# An antibody Fv against a PhnB-like domain-containing protein

Target sequence: MPDLNPYLSFRTDARPALEFYQSVLGGELGISVFGDFPDMVQDPSQQDLVMHGQLNTPDGLVLMASDTPDGMTYEKPQGISVSLSGNTQEVTQQVWDKLSEGATLTMPLDVPPWGGTFGMLVDRFGIAWRLHGDPE

Starting Fv, numbered sequentially along each chain: VH: QVQLVQSGAEVKKPGESLKISCKGSGYDFSESQIGWVRQKPGKGLEWVGIINLKVDYIRYSPSFQGLVTFSADKSSSTAYLQWSSLQASDTAIYYCARANSFFFPYALDVWGQGTTVTVSS VL: QSVLTQPPSASGTPGQRVTISCSGGSSNMERVPVNWYQQLPATAPKLLIYNNDQRPSGVSDRFSGSKSGTSASLAISGLQSVDEADYFCAAYDLNTKGLLFGGGTKLTVL

Here is the predicted structure of the unmutated complex.
Amino acid sequence: MPDLNPYLSFRTDARPALEFYQSVLGGELGISVFGDFPDMVQDPSQQDLVMHGQLNTPDGLVLMASDTPDGMTYEKPQGISVSLSGNTQEVTQQVWDKLSEGATLTMPLDVPPWGGTFGMLVDRFGIAWRLHGDPE
Amino acid sequence: QVQLVQSGAEVKKPGESLKISCKGSGYDFSESQIGWVRQKPGKGLEWVGIINLKVDYIRYSPSFQGLVTFSADKSSSTAYLQWSSLQASDTAIYYCARANSFFFPYALDVWGQGTTVTVSS
Amino acid sequence: QSVLTQPPSASGTPGQRVTISCSGGSSNMERVPVNWYQQLPATAPKLLIYNNDQRPSGVSDRFSGSKSGTSASLAISGLQSVDEADYFCAAYDLNTKGLLFGGGTKLTVL
């Protein structure tokens, strides 16, 4: 069965980012490091980098992430955001409060022109988010 | 051309009521948000609050809560700011401005010319 | 309590580059975008800069904005006599969920 979900690239912050997202969204976090596959990276200092991390939330959402070893190109994400919608305004506020710790609030969570609640932020790890709480 | 045109200057006495208007043209007024801004003589800009016409949502600045009322008439594309009982300290220029939904947050991209309200005995 | 502090005045000569600062004393300024407004004498304010550094259609590229930490800056290059005005920074106040304006800077072109 095919899946489609965000795959987030980090320079070296994938583990703390995924642990943070787990603290915000809940769920089960699985991490494989490059050191689990000895032939993949030669430098011992990079063996703890995240080769693949996956967060499965209680609501069935999936976030994936990896680090970028030396010798591979890392580029910060641009023009993309992770969208979380379909929750009540109360749940959206709770997620926002946690997710926004250390964040730049590009649009503070408030009543948008179309109703409900809406906000946009760049979190402490550089990932852009938009949250939409359904109209009551 | 997108415009906000405000009603003319008002001279009032303390305790009188007043309703001033802000008429929009050149865009879909019913889908917009209108902010109100006060400027006392020789002073800076102060946020009064906002009315969201699409979802009938109003938020007043704490300093103005209970002192003013916002309303609108969508059929005439007009927003209103009113006082039930003016005070001398309400003497100021009052601007309406469109809060553009594409320029976040609350970027006021179109301004009315202002309505001067003078409250004196 | 959020306060946006601007110098009360600034000056320059035609052709110079002038900057006007806007500083917040708290994490509010650091976390939210800053907008800038120009108020020419006896006129309504006009939006110059939104979202820290974006210009609306019709605003000259002589105006630019930036933000770093708790401080934002409006720069005017190629100063002209028509730039003589009051300039206000503004930001969303996370506590009141409304706009907060700086006290304004009166720019004089010498």

All structures here were modeled, so every effect on binding is a prediction rather than a measurement.

## The VH loops and neighboring VL contacts

The first variant was VH V55I/P105R. VH Val55 had rested against target Gly115, and VH Pro105 against target Pro108. The pair was predicted to stabilize the complex and became the working design. Ile55 stayed on Gly115, while Arg105 lay along target Met107, Pro108 and Asp110 and hydrogen-bonded to the backbone of Pro108, Asp110 and Phe118. Arginine's reach and hydrogen-bond donors plausibly suit this loop's exposed carbonyls, although neither change was tested alone.

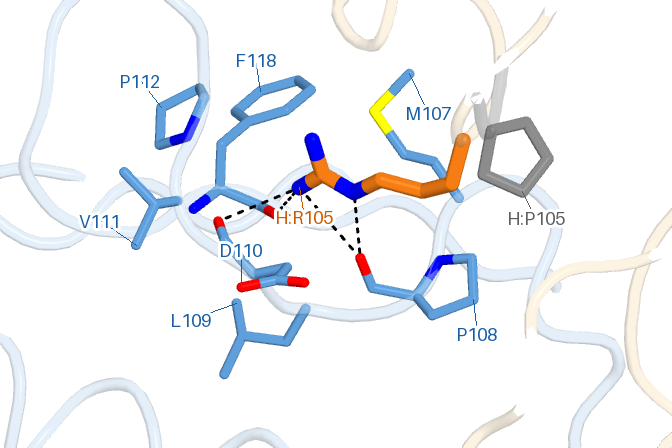
VH P105R beside target Met107 to Pro112 and Phe118, with the old side chain gray, the new one orange and the target blue. The close-ups each come from a single predicted structure, whose polar contacts are dashed; the text counts only contacts that most of the models share.

VH N52F/R59L replaced Asn52, which hydrogen-bonded to the backbone of target Pro113, and Arg59, which formed a salt bridge with target Asp110. The predicted effect was strongly negative. No reliable binding arrangement emerged. Neither hydrophobic replacement could make those polar interactions, so either loss may have mattered.

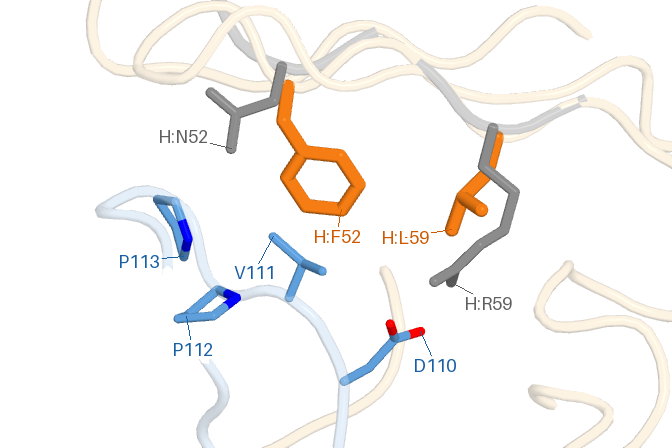
VH N52F/R59L laid onto the earlier design's pose, near target Asp110 to Pro113.

In CDR-L3, VL L94M changed a leucine that sat against target Leu105 and Pro108. This variant underperformed badly in silico, and its position on the target was uncertain. Methionine is also hydrophobic, so leucine's branched shape may matter, but there were no dependable contacts to confirm this.

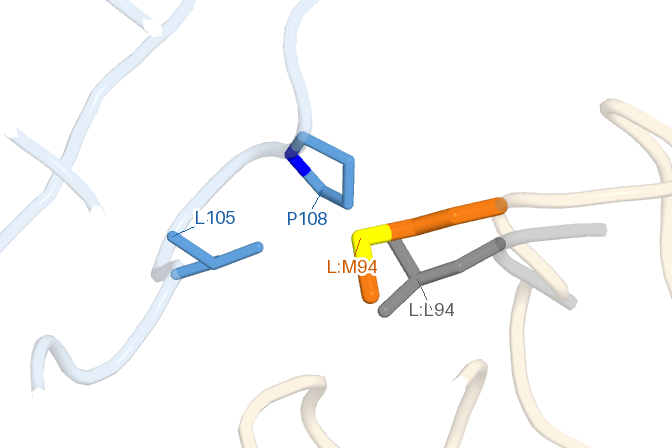
VL L94M near target Leu105 and Pro108.

The next variant combined VH I55V/R105D with VL Y92K. VH Ile55 had touched target Gly115, and VH Arg105 had gripped the loop around Pro108. VL Tyr92 had leaned on target Pro108 and Asp110, hydrogen-bonding to the latter. The combination was predicted to destabilize the complex severely, and no trustworthy pose was found. Valine had been tolerated in the starting design, making the other changes likelier causes. Aspartate cannot donate arginine's hydrogen bonds and might repel Asp110, while lysine lacks tyrosine's flat packing surface.

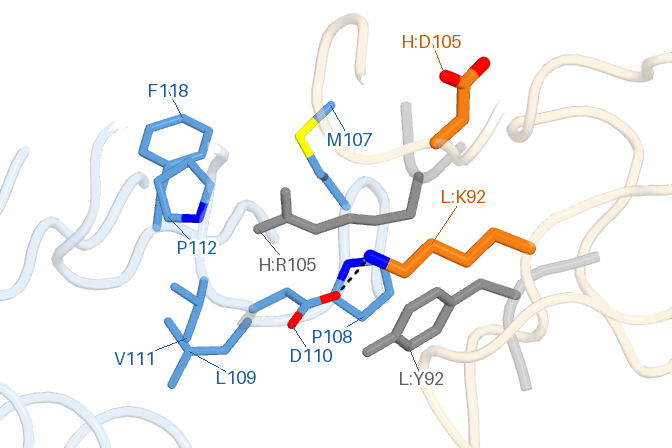
VH R105D and VL Y92K near target Met107 to Pro112 and Phe118.

## Around the target's Val111 to Gly115 loop

VH N52R/S101E came together with VL N95K. VH Asn52 had bonded to the target Pro113 backbone, VH Ser101 had grazed Met107 and Pro113, and VL Asn95 had no lasting contact. The variant outperformed the working design in silico and replaced it. Arg52 lay against target Val111 and hydrogen-bonded to its backbone, Glu101 met Pro113, and Lys95 made no persistent contact. VH Ile55 also reached target Trp114, and VH Arg105 gained a bond to the Val111 backbone. A closer fit around this loop probably helped, but no single change could be credited.

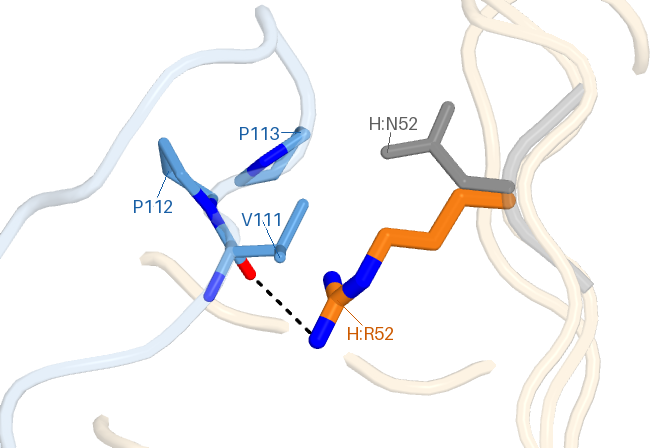
VH N52R beside target Val111, Pro112 and Pro113.

VH F104S replaced a CDR-H3 phenylalanine with no regular target contact. The predicted effect was positive, and the change was carried forward. Ser104 only brushed target Met107, while VH Glu101 left Pro113 and VH Arg105 lost its bond to the Asp110 backbone. These contacts did not explain the gain. Removing an unused bulky ring may have let the loop settle differently.

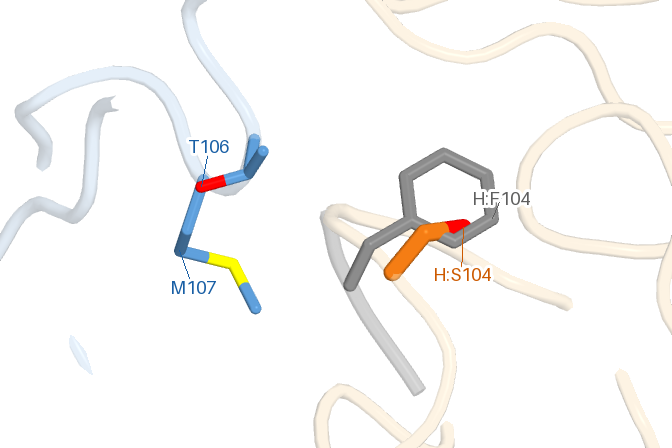
VH F104S near target Thr106 and Met107.

VH R52I/K54W was paired with VL P33F. VH Arg52 had covered target Val111 and Pro112 and bonded to the Val111 backbone, VH Lys54 had skimmed Pro113, and VL Pro33 had rested on Thr106. Together the changes were predicted to destabilize the complex. Ile52 touched Val111 and Pro113, Trp54 hardly reached Pro113 and Trp114, and Phe33 spanned Thr104 and Thr106. VH Glu101 returned to Pro113, but both VH positions 52 and 105 lost their bonds to Val111. The added hydrophobic surface apparently did not make up for them.

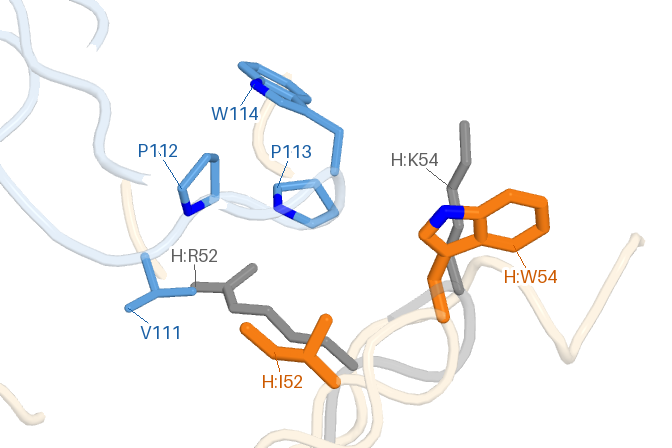
VH R52I/K54W near target Val111 to Trp114.

## Along the target's Ser100 to Pro108 stretch

VL L94T shortened the side chain that bridged target Leu105 and Pro108. It underperformed in silico. Thr94 made only glancing contact with Leu105, although VL Arg31 now pressed against target Ala103 and VL Val32 against Leu105. Threonine was probably too small and polar for this hydrophobic patch. Taken with the methionine result, this suggested that both size and shape counted.

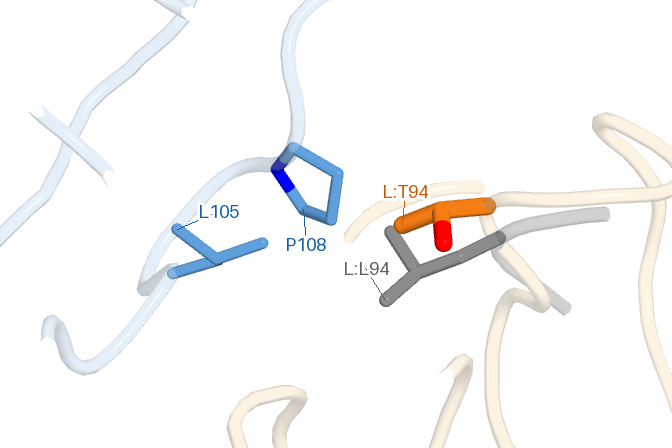
VL L94T beside target Leu105 and Pro108.

VH R105Q changed the arginine that lay over target Met107 and Asp110 and bonded to the backbone of Pro108, Val111 and Phe118. The predicted effect was negative. Gln105 bonded to the target Thr106 backbone instead. VH Phe103 moved against Met107, Asp110 and Val111, while VH Arg52 lost touch with Pro112. This lone change supported the value of Arg105, as the shorter, neutral glutamine seemed unable to hold the loop in the same way.

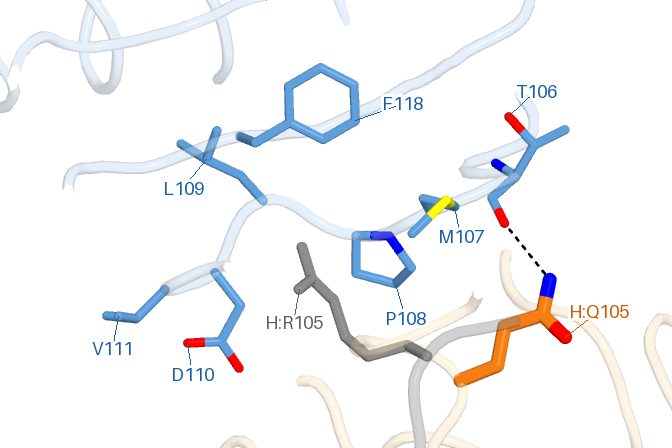
VH R105Q among target Thr106 to Val111 and Phe118.

VL R31K/L94K altered Leu94, on target Leu105 and Pro108, and Arg31 in CDR-L1. That arginine bonded to the target Ser100 backbone and met Leu105 through both packing and a backbone-to-backbone hydrogen bond. The variant was predicted to destabilize the complex greatly. Lys31 kept the Leu105 interactions but lost Ser100, and Lys94 left its patch, just grazing target Asp97. VH Arg105 also lost its bond to Val111. Placing a charge at a hydrophobic site probably contributed, and lysine may not have matched arginine's hydrogen-bonding geometry.

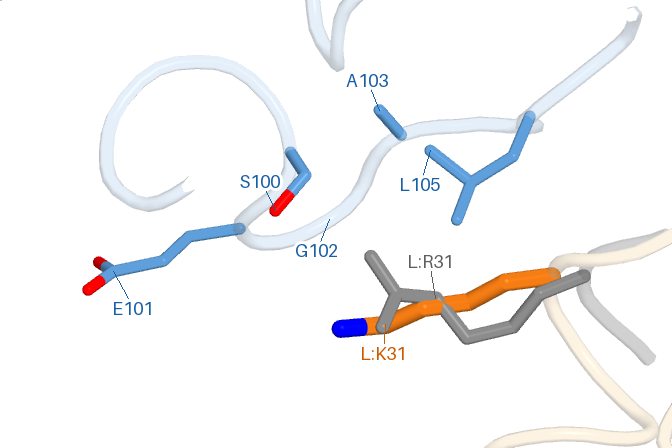
VL R31K near target Ser100 to Ala103 and Leu105.

VL R31K appeared again, this time with VH R52E. The original arginines held opposite ends of the site, VL Arg31 at target Ser100 and Leu105 and VH Arg52 at Val111 and Pro112. In silico, the variant underperformed by a wide margin. It could not be placed reliably. Glutamate cannot donate a hydrogen bond to a backbone carbonyl, so both ends may have loosened at once.

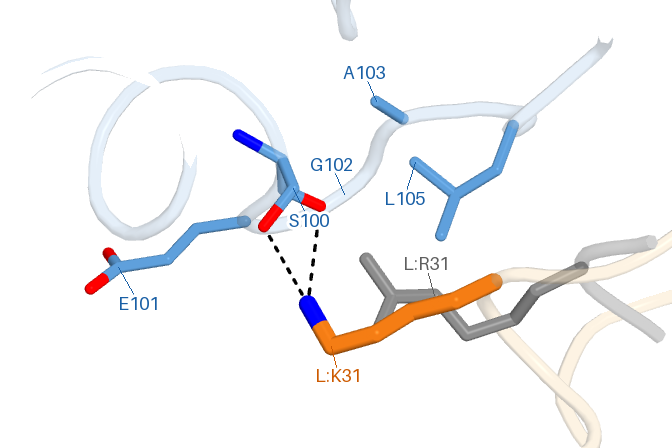
VL R31K shown with target Ser100 to Ala103 and Leu105.

## CDR-H1 and the flanks of the site

VH E31D shortened a CDR-H1 residue that had no consistent target contact. The predicted effect was neutral, and the change was not kept. Asp31 also stayed clear of the target, so exchanging these acids probably left the interface undisturbed.

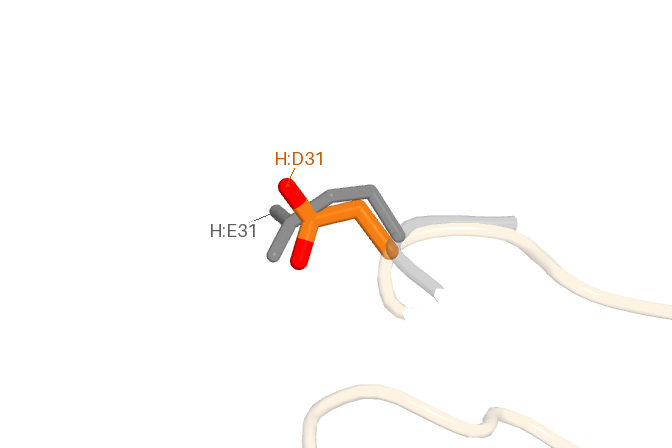
VH E31D, with no target residue close enough to draw.

VH D28T/F102Y changed Asp28 and Phe102, neither of which regularly touched the target. The variant performed about equally in silico, and the working design stayed. The new residues made no lasting contacts either, which likely explained the tolerance.

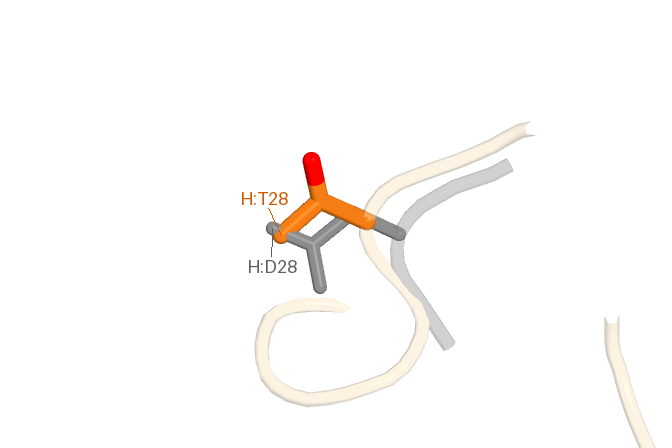
VH D28T, with no target residue near enough to show.

VH I55H was combined with VL R31L. VH Ile55 had sat against target Trp114 and Gly115, and VL Arg31 had engaged Ser100 and Leu105. The predicted effect was sharply negative, with no dependable pose. Histidine may have been too polar for its site, and leucine's side chain could not bond to Ser100, but their effects could not be separated.

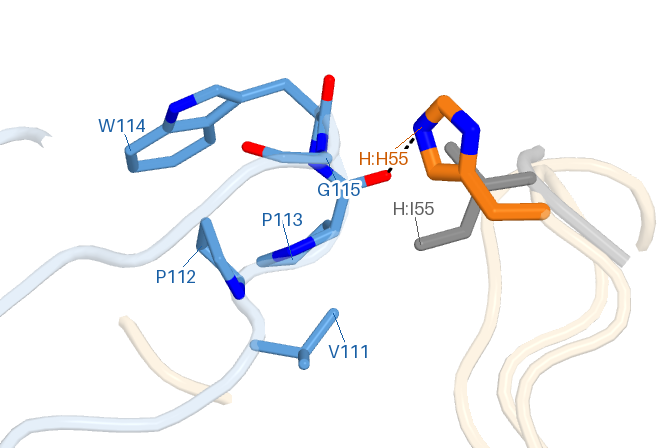
VH I55H near target Val111 to Gly115.

VH R52Q with VL R31L/Y92N replaced the residues that hydrogen-bonded to target Val111, Ser100 and Asp110, respectively. These changes were predicted to destabilize the complex markedly. The binding arrangement was again unresolved. Shorter side chains probably gave up reach and packing across the site.

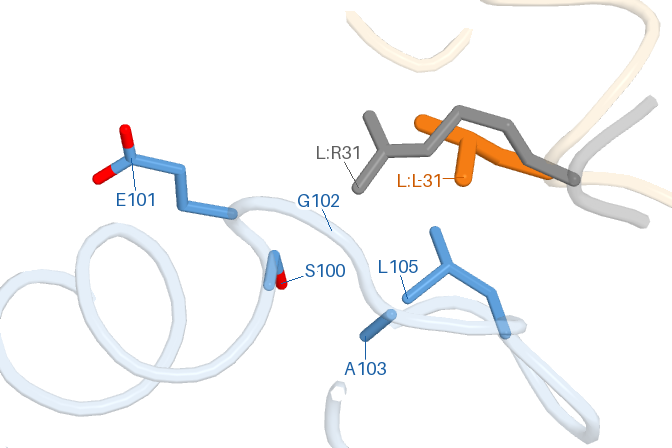
VL R31L near target Ser100 to Ala103 and Leu105.

## The whole interface

The best design was the one completed by VH F104S, carrying VH N52R/V55I/S101E/F104S/P105R and VL N95K. It far outperformed the starting Fv in silico, and its interface was modeled with confidence.

Final sequence: VH: QVQLVQSGAEVKKPGESLKISCKGSGYDFSESQIGWVRQKPGKGLEWVGIIRLKIDYIRYSPSFQGLVTFSADKSSSTAYLQWSSLQASDTAIYYCARANEFFSRYALDVWGQGTTVTVSS VL: QSVLTQPPSASGTPGQRVTISCSGGSSNMERVPVNWYQQLPATAPKLLIYNNDQRPSGVSDRFSGSKSGTSASLAISGLQSVDEADYFCAAYDLKTKGLLFGGGTKLTVL

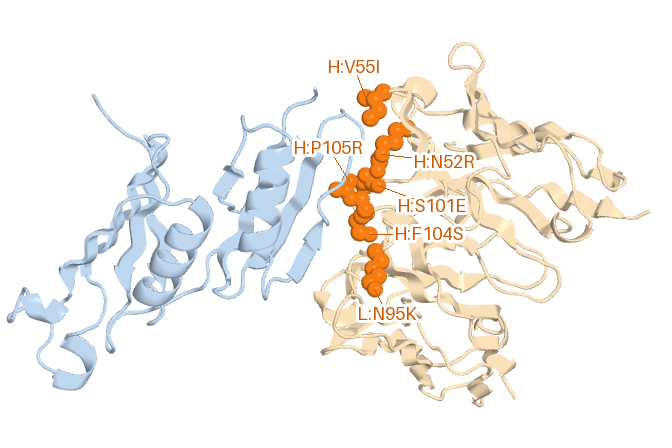
The final complex, with the target pale blue, the binder pale orange and side chains that differ from the start as orange spheres.

The predictions favored long hydrogen-bond donors facing the target's exposed backbone: VH Arg105 at Pro108, Val111 and Phe118, VH Arg52 at Val111, and VL Arg31 at Ser100. Target Asp110 was served by a salt bridge from VH Arg59 and a hydrogen bond from VL Tyr92. Nonpolar contacts completed the site, with VL Leu94 on target Leu105 and Pro108, VH Ile55 on Trp114 and Gly115, VH Tyr57 on Val111, and VL Pro33 on Thr106.

Single changes gave the clearest support for arginine at VH 105, leucine at VL 94 and serine over phenylalanine at VH 104. Evidence for the other contact positions came from combined changes or modeled contacts alone. The predictions argued against shortening the contacting arginines or making them acidic, and against swapping polar contacts for hydrophobic bulk. They also disfavored replacing VL Leu94, even with methionine.